# Binding a strand edge on ribonuclease H

An exposed β-strand poses a chemical problem. Its backbone already hydrogen-bonds to water, so a binder must replace those bonds while fitting the greasy and charged side chains nearby. Here the target is ribonuclease H from an unclassified Bdellovibrionales bacterium, and the design is an 83-residue minibinder. All structures and outcomes below are computed, with no binding measurements behind them.

Target: MQRPNTFFVFSDGACRGNPGPGAWGTVIQNSNEKVMATLSGIEFQTTNNQMELLGAINGLKELSKLLTKNLKNAEIYIYSDSKYLVEGISKWLPSWKKRNWKKADNKAPENLALWQSLDQLNSVFKTVHFNWIKGHAGHPQNEYCDQLANDALNDAGC

Starting binder: QDSIQEIEIPLNPDDDSNEKITIIEEKENGKTRYRLEGTSNKKMKGIKKIFKKAYEVLKKGGDINAAAAVVADVIADAAADAQ

Backbone model:
């Protein structure tokens, strides 16, 4: 294994209506592109942004279970087509934490519980890199996550 | 009175995929939400019919135990059909 402490998480969310039924799909790979886990989930009444957050959250959560005692040596690369997720973690979340989880207008951010979960999971690894990718641009792992999410919704009759 | 309950059901115990469904009940601020999650160590293959059946029960007002019972029935029917 060329990079045994490096892992890759791909996730995508989908929502039929916003709000409406939603799903997410997530794939975890090692540095040799071997699939370590695939995950998906559905929820009755949700938003696209919530599904994008949940995809990343559940990817990191599952990876933490798979790695157990090796967490502090792990370097994680997360790929998502959600600018909400990627810009949120890099730009908004640090400011919210400094302001005791308040926006500039002194109100709580939307999806506060999900952001707090992501922040907690982000802290258990050595480093987590969040990378934006263009959706529907021929990225095989992103396309598979999109398929997982849409298959879950189609199978549920949505 | 916030709470989270989970029921985890393995789909293929003879398979090294560890494919499973998790049914999650989350109560927050007097509101109940349900999620269905599937995980596998490989590509997923057995989850689709199970998501459908569990989702139908929850959508019609069933609870986490009703959804788990339907999942168990689907698994039992699949095992009997494989005979």
């Amino acid at each position: 294994m060329q990079r045994p402490n490096t892992f890759f998480v791909f996730s995508d969310g989908a929502c039929r209506g916003n709000p409406g039924p939603g799903a997410w799909g997530t794939v975890i790979q090692n540095s040799n592109e071997k699939v370590m886990a695939t995950l998906s989930g559905i929820e009755f009444q949700t938003t696209n942004n919530q599904m994008e957050l949940l995809g990343a959250i559940n990817g990191l959560k599952e990876l933490s279970k798979l790695l157990t005692k090796n967490l502090k040596n792990a370097e994680i690369y997360i790929y998502s087509d959600s600018k909400y997720l990627v810009e949120g973690i890099s730009k908004w979340l640090p400011s919210w934490k400094k302001r005791n989880w308040k926006k500039a207008d002194n109100k709580a951010p939307e999806n506060l519980a999900l952001w707090q979960s992501l922040d907690q999971l982000n802290s258990v690894f050595k480093t987590v890199h969040f990378n934006w990718i263009k959706g529907h641009a021929g990225h095989p792992q992103n396309e598979y996550c999109d398929q997982l999410a849409n298959d879950a919704l189609n199978d549920a009759g949505c | 009175q916030d709470s989270i309950q989970e029921i985890e059901i393995p789909l293929n115990p003879d398979d090294d995929s560890n494919e499973k469904i998790t049914i999650i009940e989350e109560k927050e601020n007097g509101k109940t939400r349900y999620r269905l999650e599937g995980t596998s160590n490989k590509k997923m293959k057995g989850i689709k019919k199970i998501f459908k059946k569990a989702y139908e029960v929850l959508k019609k007002g069933g609870d986490i135990n009703a959804a788990a019972a339907v999942v168990a029935d689907v698994i039992a029917d699949a095992a009997a059909d494989a005979q």

The binder's third strand pairs through L36, G38 and S40 with target I42, S40 and T38, respectively. A loop follows, then the binder's first helix, which lies against target I42, F44 and the helix bearing A152 and D155. Each variant is made from the best design so far, called the parent, and every mutation is in the binder.

## The helix and the neighboring strand

What does K59R do on the binder's first helix?

Result: Predicted affinity is essentially unchanged, and the parent stays. Lysine and arginine both merely graze target F44, so exchanging these long cations probably matters little.

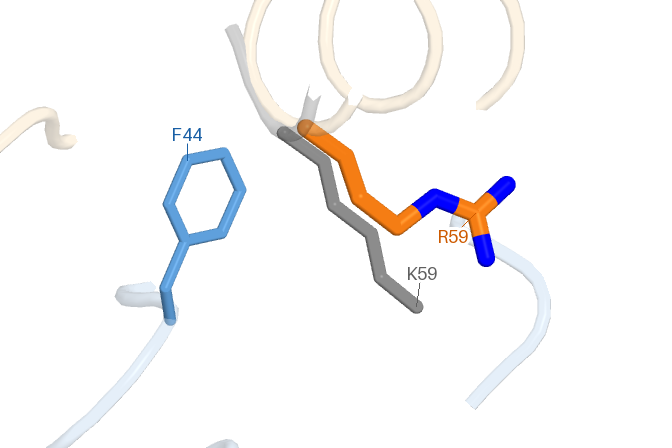
K59R beside target F44, with the old side chain gray, the new one orange and target residues blue. The close-ups each come from a single predicted structure, whose polar contacts are dashed; the text counts only contacts that most of the models share.

What happens when the same helix takes I47F and Y55M?

Result: Predicted affinity increases, and this becomes the parent. Binder I47 had no steady target contact, whereas F47 makes a backbone hydrogen bond to target D155. Binder M55 keeps the tyrosine's packing against target I42 and F44 but gives up A156 and C158. Flexible methionine may suit this greasy patch, though neither mutation can be credited alone. The gain comes despite binder K48 losing its salt bridge to target D151.

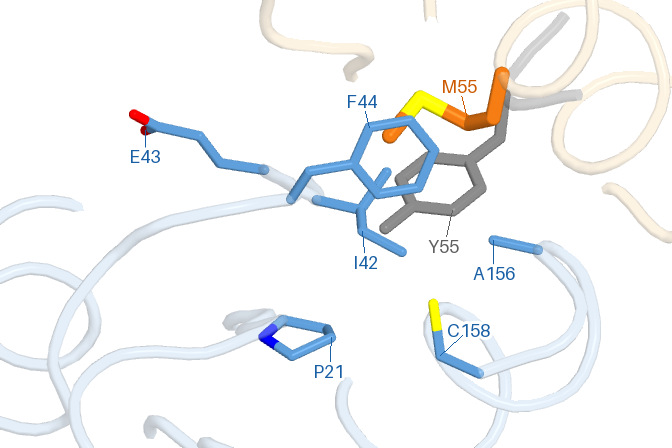
Y55M with target I42, F44, A156 and C158.

How does the third strand respond to R33N and E37G?

Result: The variant ranks far worse and adopts a different pose. Binder N33 loses arginine's faint contacts with target E43 and Q50. Binder E37 lay against target W24 and G41, while glycine only brushes I42 and E43. Removing a side chain may both cost packing and loosen the strand.

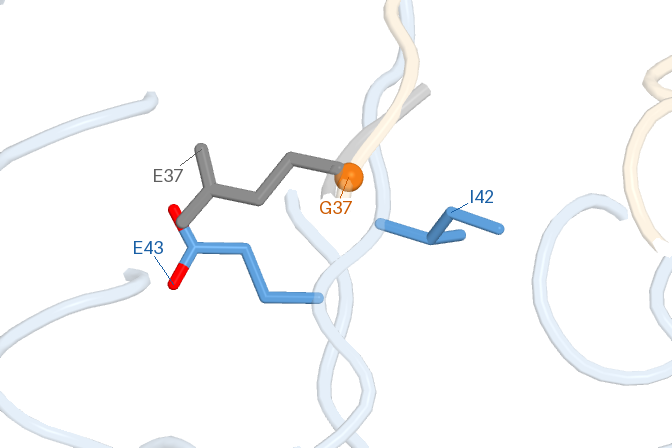
E37G near target I42 and E43, with the parent laid onto the variant's pose.

Back on the helix, what follows from F47R?

Result: The mutation is predicted to be very harmful, and no reliable pose emerges. Binder F47 bonded to target D155 through its backbone, which arginine also has, so the contacts do not explain this. Perhaps a nonpolar side chain here helps position the helix.

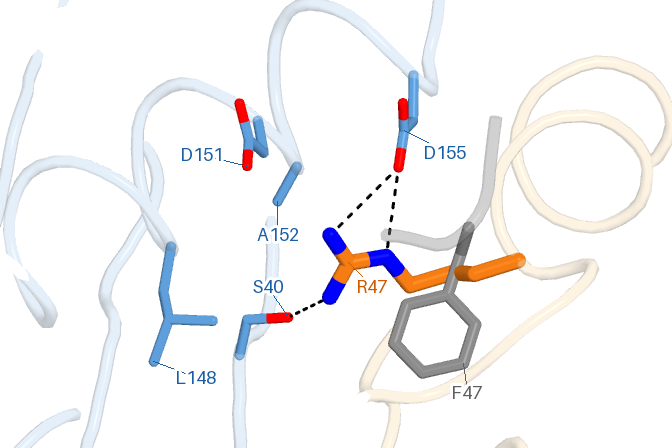
F47R with target S40, L148, D151, A152 and D155.

What does F51Y, the addition of a hydroxyl, change?

Result: Predicted affinity increases, making this the parent. The ring still lies against target I42, A152, D155 and A156, and now hydrogen-bonds to both the backbone and side chain of target S40. Tyrosine seems suited to a greasy pocket with a polar edge. Elsewhere, binder R33 and E37 gain hydrogen bonds to target Q50 and N58, respectively.

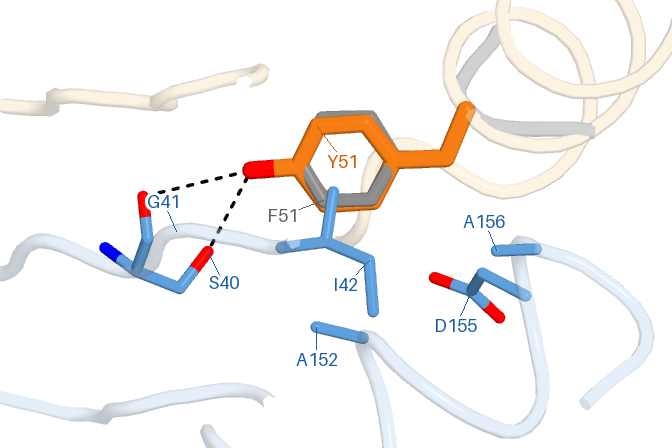
F51Y among target S40, I42, A152, D155 and A156.

## Along the paired strand

How do R33D and T39A fare together?

Result: They rank much worse, with no dependable pose. In the parent, binder R33 forms a salt bridge with target E43 and a hydrogen bond with Q50, while binder T39 rests on target L39. Aspartate would bring acid toward acid, and alanine offers less packing surface. Either could contribute.

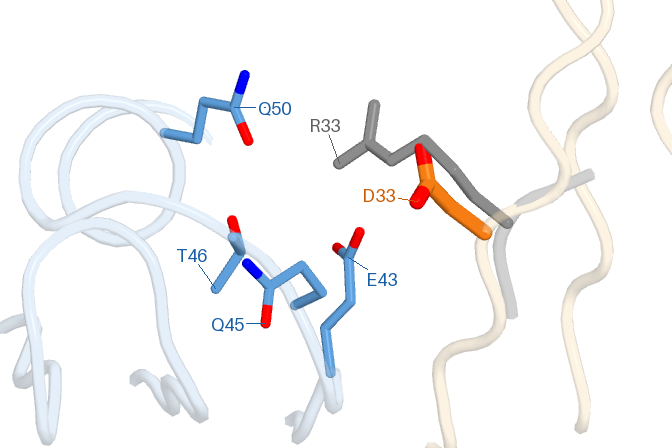
R33D near target E43, Q45 and Q50, with the variant laid onto the parent's pose.

What about E37Y, an aromatic ring in mid-strand?

Result: Predicted affinity decreases sharply, and the pose changes. Glutamate touched target W24 and hydrogen-bonded to N58, whereas tyrosine lies against target E43 and L54. The ring finds contacts, but apparently cannot fill glutamate's role in the original arrangement.

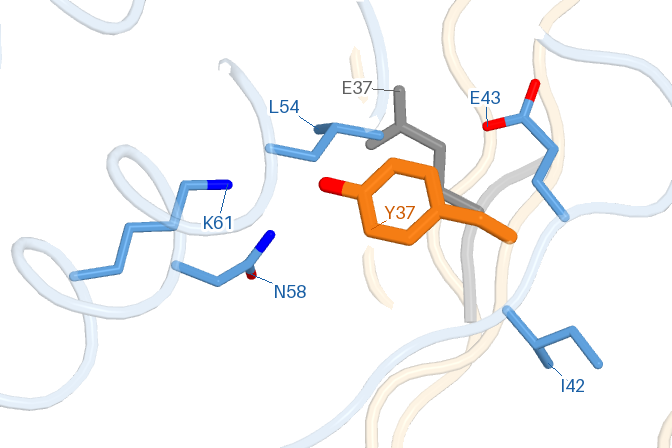
E37Y near target E43, L54 and N58, with the parent laid onto the variant's pose.

And L36F, one residue earlier?

Result: This ranks worse, also in an altered pose. Binder L36 both packed against target I42 and paired with its backbone, but phenylalanine only skims target I42, E43 and F44. The rigid ring may be too bulky to let the strands close.

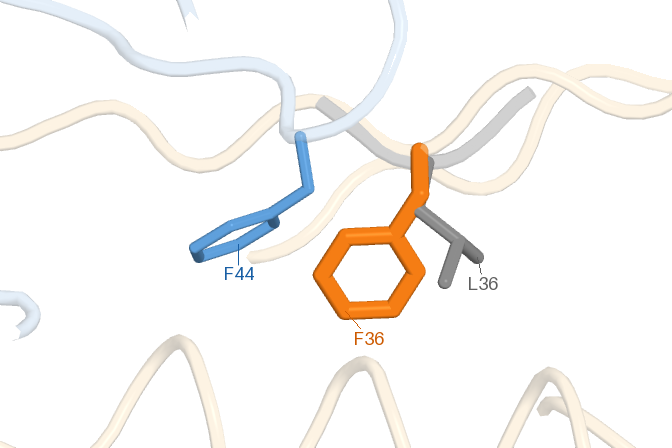
L36F beside target F44, with the parent laid onto the variant's pose.

## The loop and its flanks

What comes of combining T39I with M55Y?

Result: The pair is predicted to be strongly harmful. Binder I39 touches target L39 as threonine did, and Y55 adds target C158 to methionine's contacts with F44 and A156. Meanwhile, binder K43 leaves target Y144, and binder M44 and R33 lose hydrogen bonds to target T38 and Q50. A local gain can accompany losses elsewhere, although the responsible mutation is unclear.

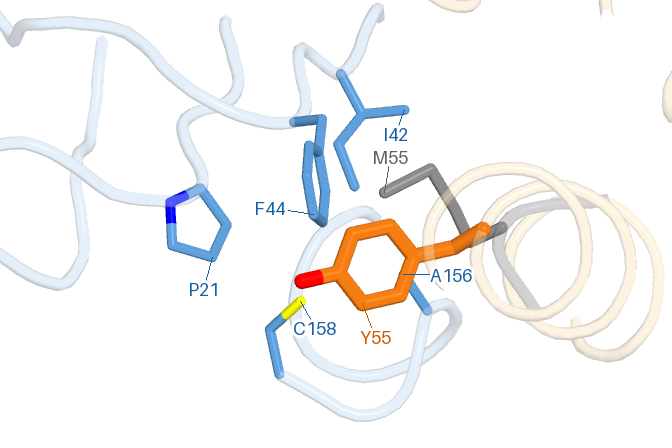
M55Y with target I42, F44, A156 and C158.

How does the loop take K42R and M44Y?

Result: Predicted affinity decreases. Binder R42 preserves the backbone hydrogen bond to target T38. Binder M44 nestled among target T38, L39, S40 and L148, with backbone bonds to T38 and Y144, but tyrosine makes only glancing contacts. That suggests a recess shaped for a flexible chain, though the mutations are not separated.

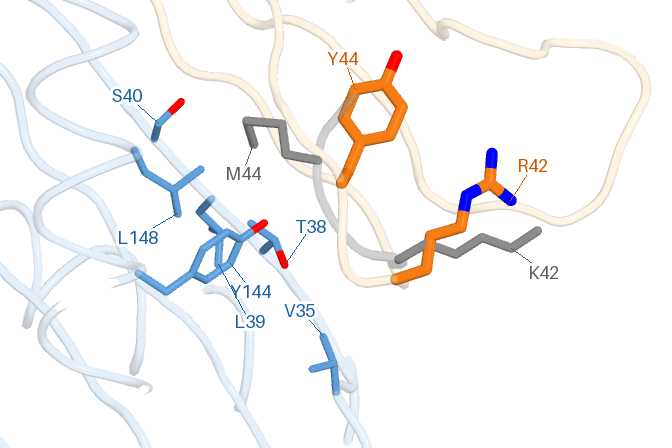
M44Y and K42R with target T38, L39, S40, Y144 and L148.

What if E37R accompanies M44S?

Result: The variant ranks far worse and has no trustworthy pose. Arginine reverses the charge of a residue that touched target W24 and bonded to N58. Serine is probably too short to fill methionine's place between target L39 and L148. Both are plausible causes.

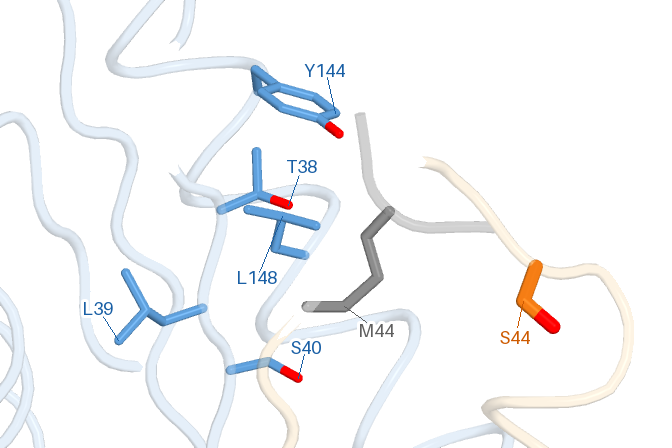
M44S near target T38, L39, Y144 and L148, with the variant laid onto the parent's pose.

On the helix, what is the effect of K48W with M55E?

Result: Predicted affinity falls steeply. Binder W48 spreads over target S40, A152 and D155 but lacks lysine's backbone bond to D155. Binder E55 keeps target F44 and loses A156, placing a charge on a greasy surface. Binder L36 and M44 also lose packing against target I42 and L148, so the tryptophan may be crowding the interface.

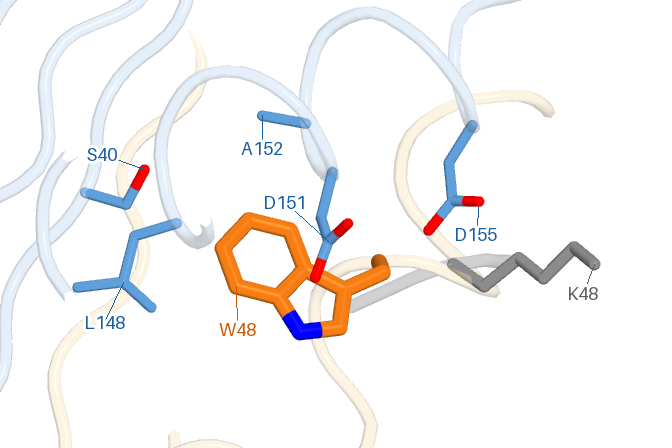
K48W among target S40, L148, A152 and D155.

What happens if T39K is paired with K48A?

Result: The variant ranks better and becomes the parent. Binder K39 retains contact with target L39 and reaches E62 to form a salt bridge, which suits a hydrocarbon stem with a charged tip. Binder A48 still touches target D155, though without the backbone bond, and binder K52 settles against target D155 and A156. The bridge is an appealing explanation, but the mutations share the credit.

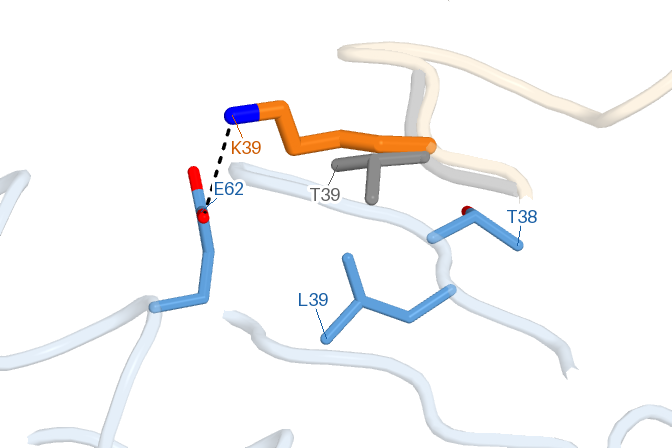
T39K with target T38, L39 and E62.

What do K39S and V70I, the latter in the second helix, do?

Result: A large decrease in affinity is predicted. Binder S39 still touches target L39 but no longer reaches E62, and binder K42 and K43 lose their contacts with target T38 and Y144. Binder position 70 has no steady target contact in either form. The lost bridge is the visible suspect, though an effect within the binder remains possible.

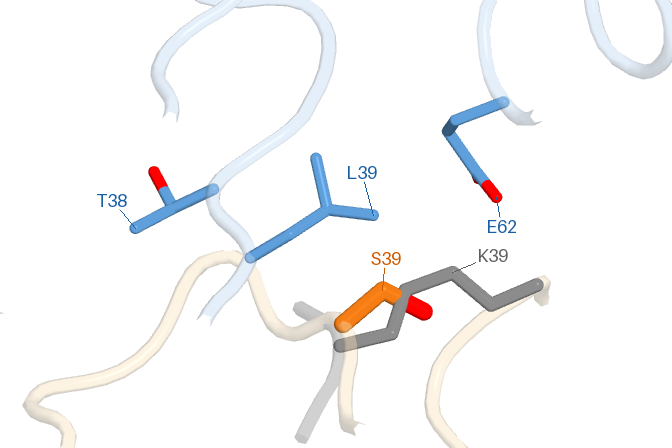
K39S with target T38, L39 and E62.

How do M44T and Y51N affect the loop and helix?

Result: Together they are predicted to be severely harmful. Binder T44 keeps target T38 and the backbone bond to Y144 but loses L39, S40 and L148. Binder N51 has no steady contact, where tyrosine bonded to target S40 and packed against I42 and A152. Both replacements seem too short to reach these partners.

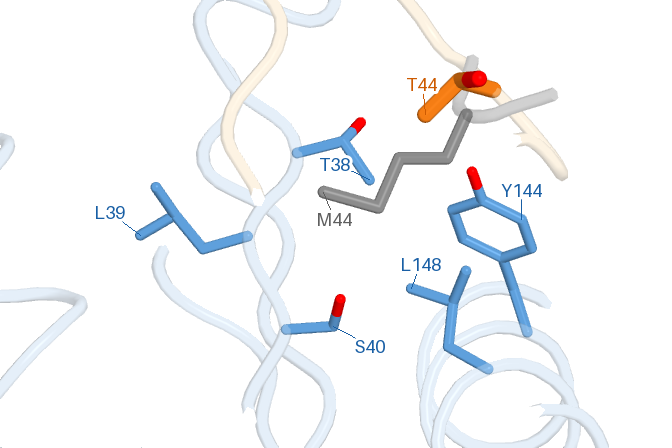
M44T with target T38, L39, S40, Y144 and L148.

What follows from G38H and K39Q on the strand?

Result: This variant ranks much worse. Binder H38 maintains backbone pairing with target S40, and Q39 still touches target L39 but exchanges the E62 salt bridge for a neutral hydrogen bond. Binder A48 and K52 lose their packing against target D155. Lost charge, added bulk or both may be responsible.

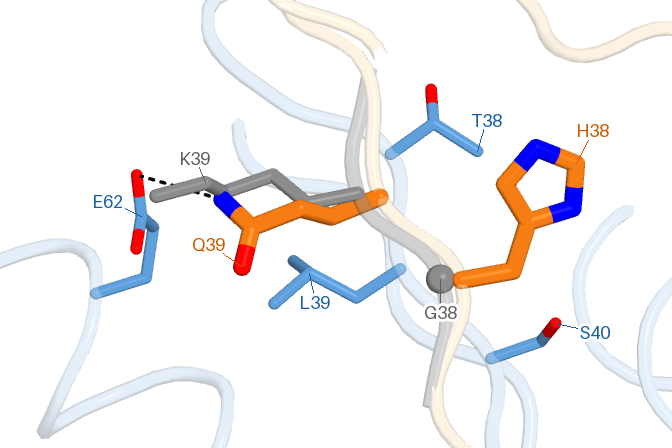
K39Q and G38H with target T38, L39, S40 and E62.

## The whole interface

The best design carries T39K, I47F, K48A, F51Y and Y55M. It ranks far better than the start, and its interface is predicted with confidence.

Final binder: QDSIQEIEIPLNPDDDSNEKITIIEEKENGKTRYRLEGKSNKKMKGFAKIYKKAMEVLKKGGDINAAAAVVADVIADAAADAQ

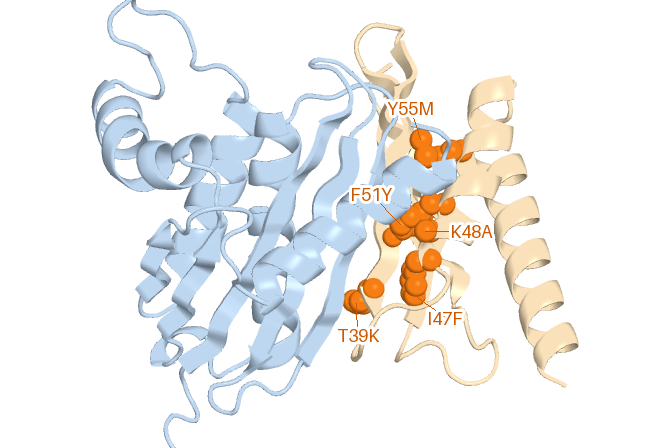
The final complex, with the target pale blue, the binder pale orange and side chains that differ from the start as orange spheres.

The predictions favor a binder that keeps positions 36, 38 and 40 paired with the target's strand. Along it, they favor leucine at 36 against target I42, glutamate at 37 beside target W24, and positive residues at 33 and 39 facing target E43 and E62. In the loop, methionine at 44 fits between target L39 and L148.

On the helix, the clearest single gain is tyrosine at 51, which packs while bonding to target S40. The best design also has phenylalanine at 47, a small residue at 48 and methionine at 55 against target I42 and F44.

The models disfavor rings at binder positions 36 and 37 and arginine at 47. With less certainty, since these mutations come in pairs, they also argue against bulk at 38 or 48, acids at 33 or 55, short residues at 44 or 51, a ring at 44, and removing the charge at 39.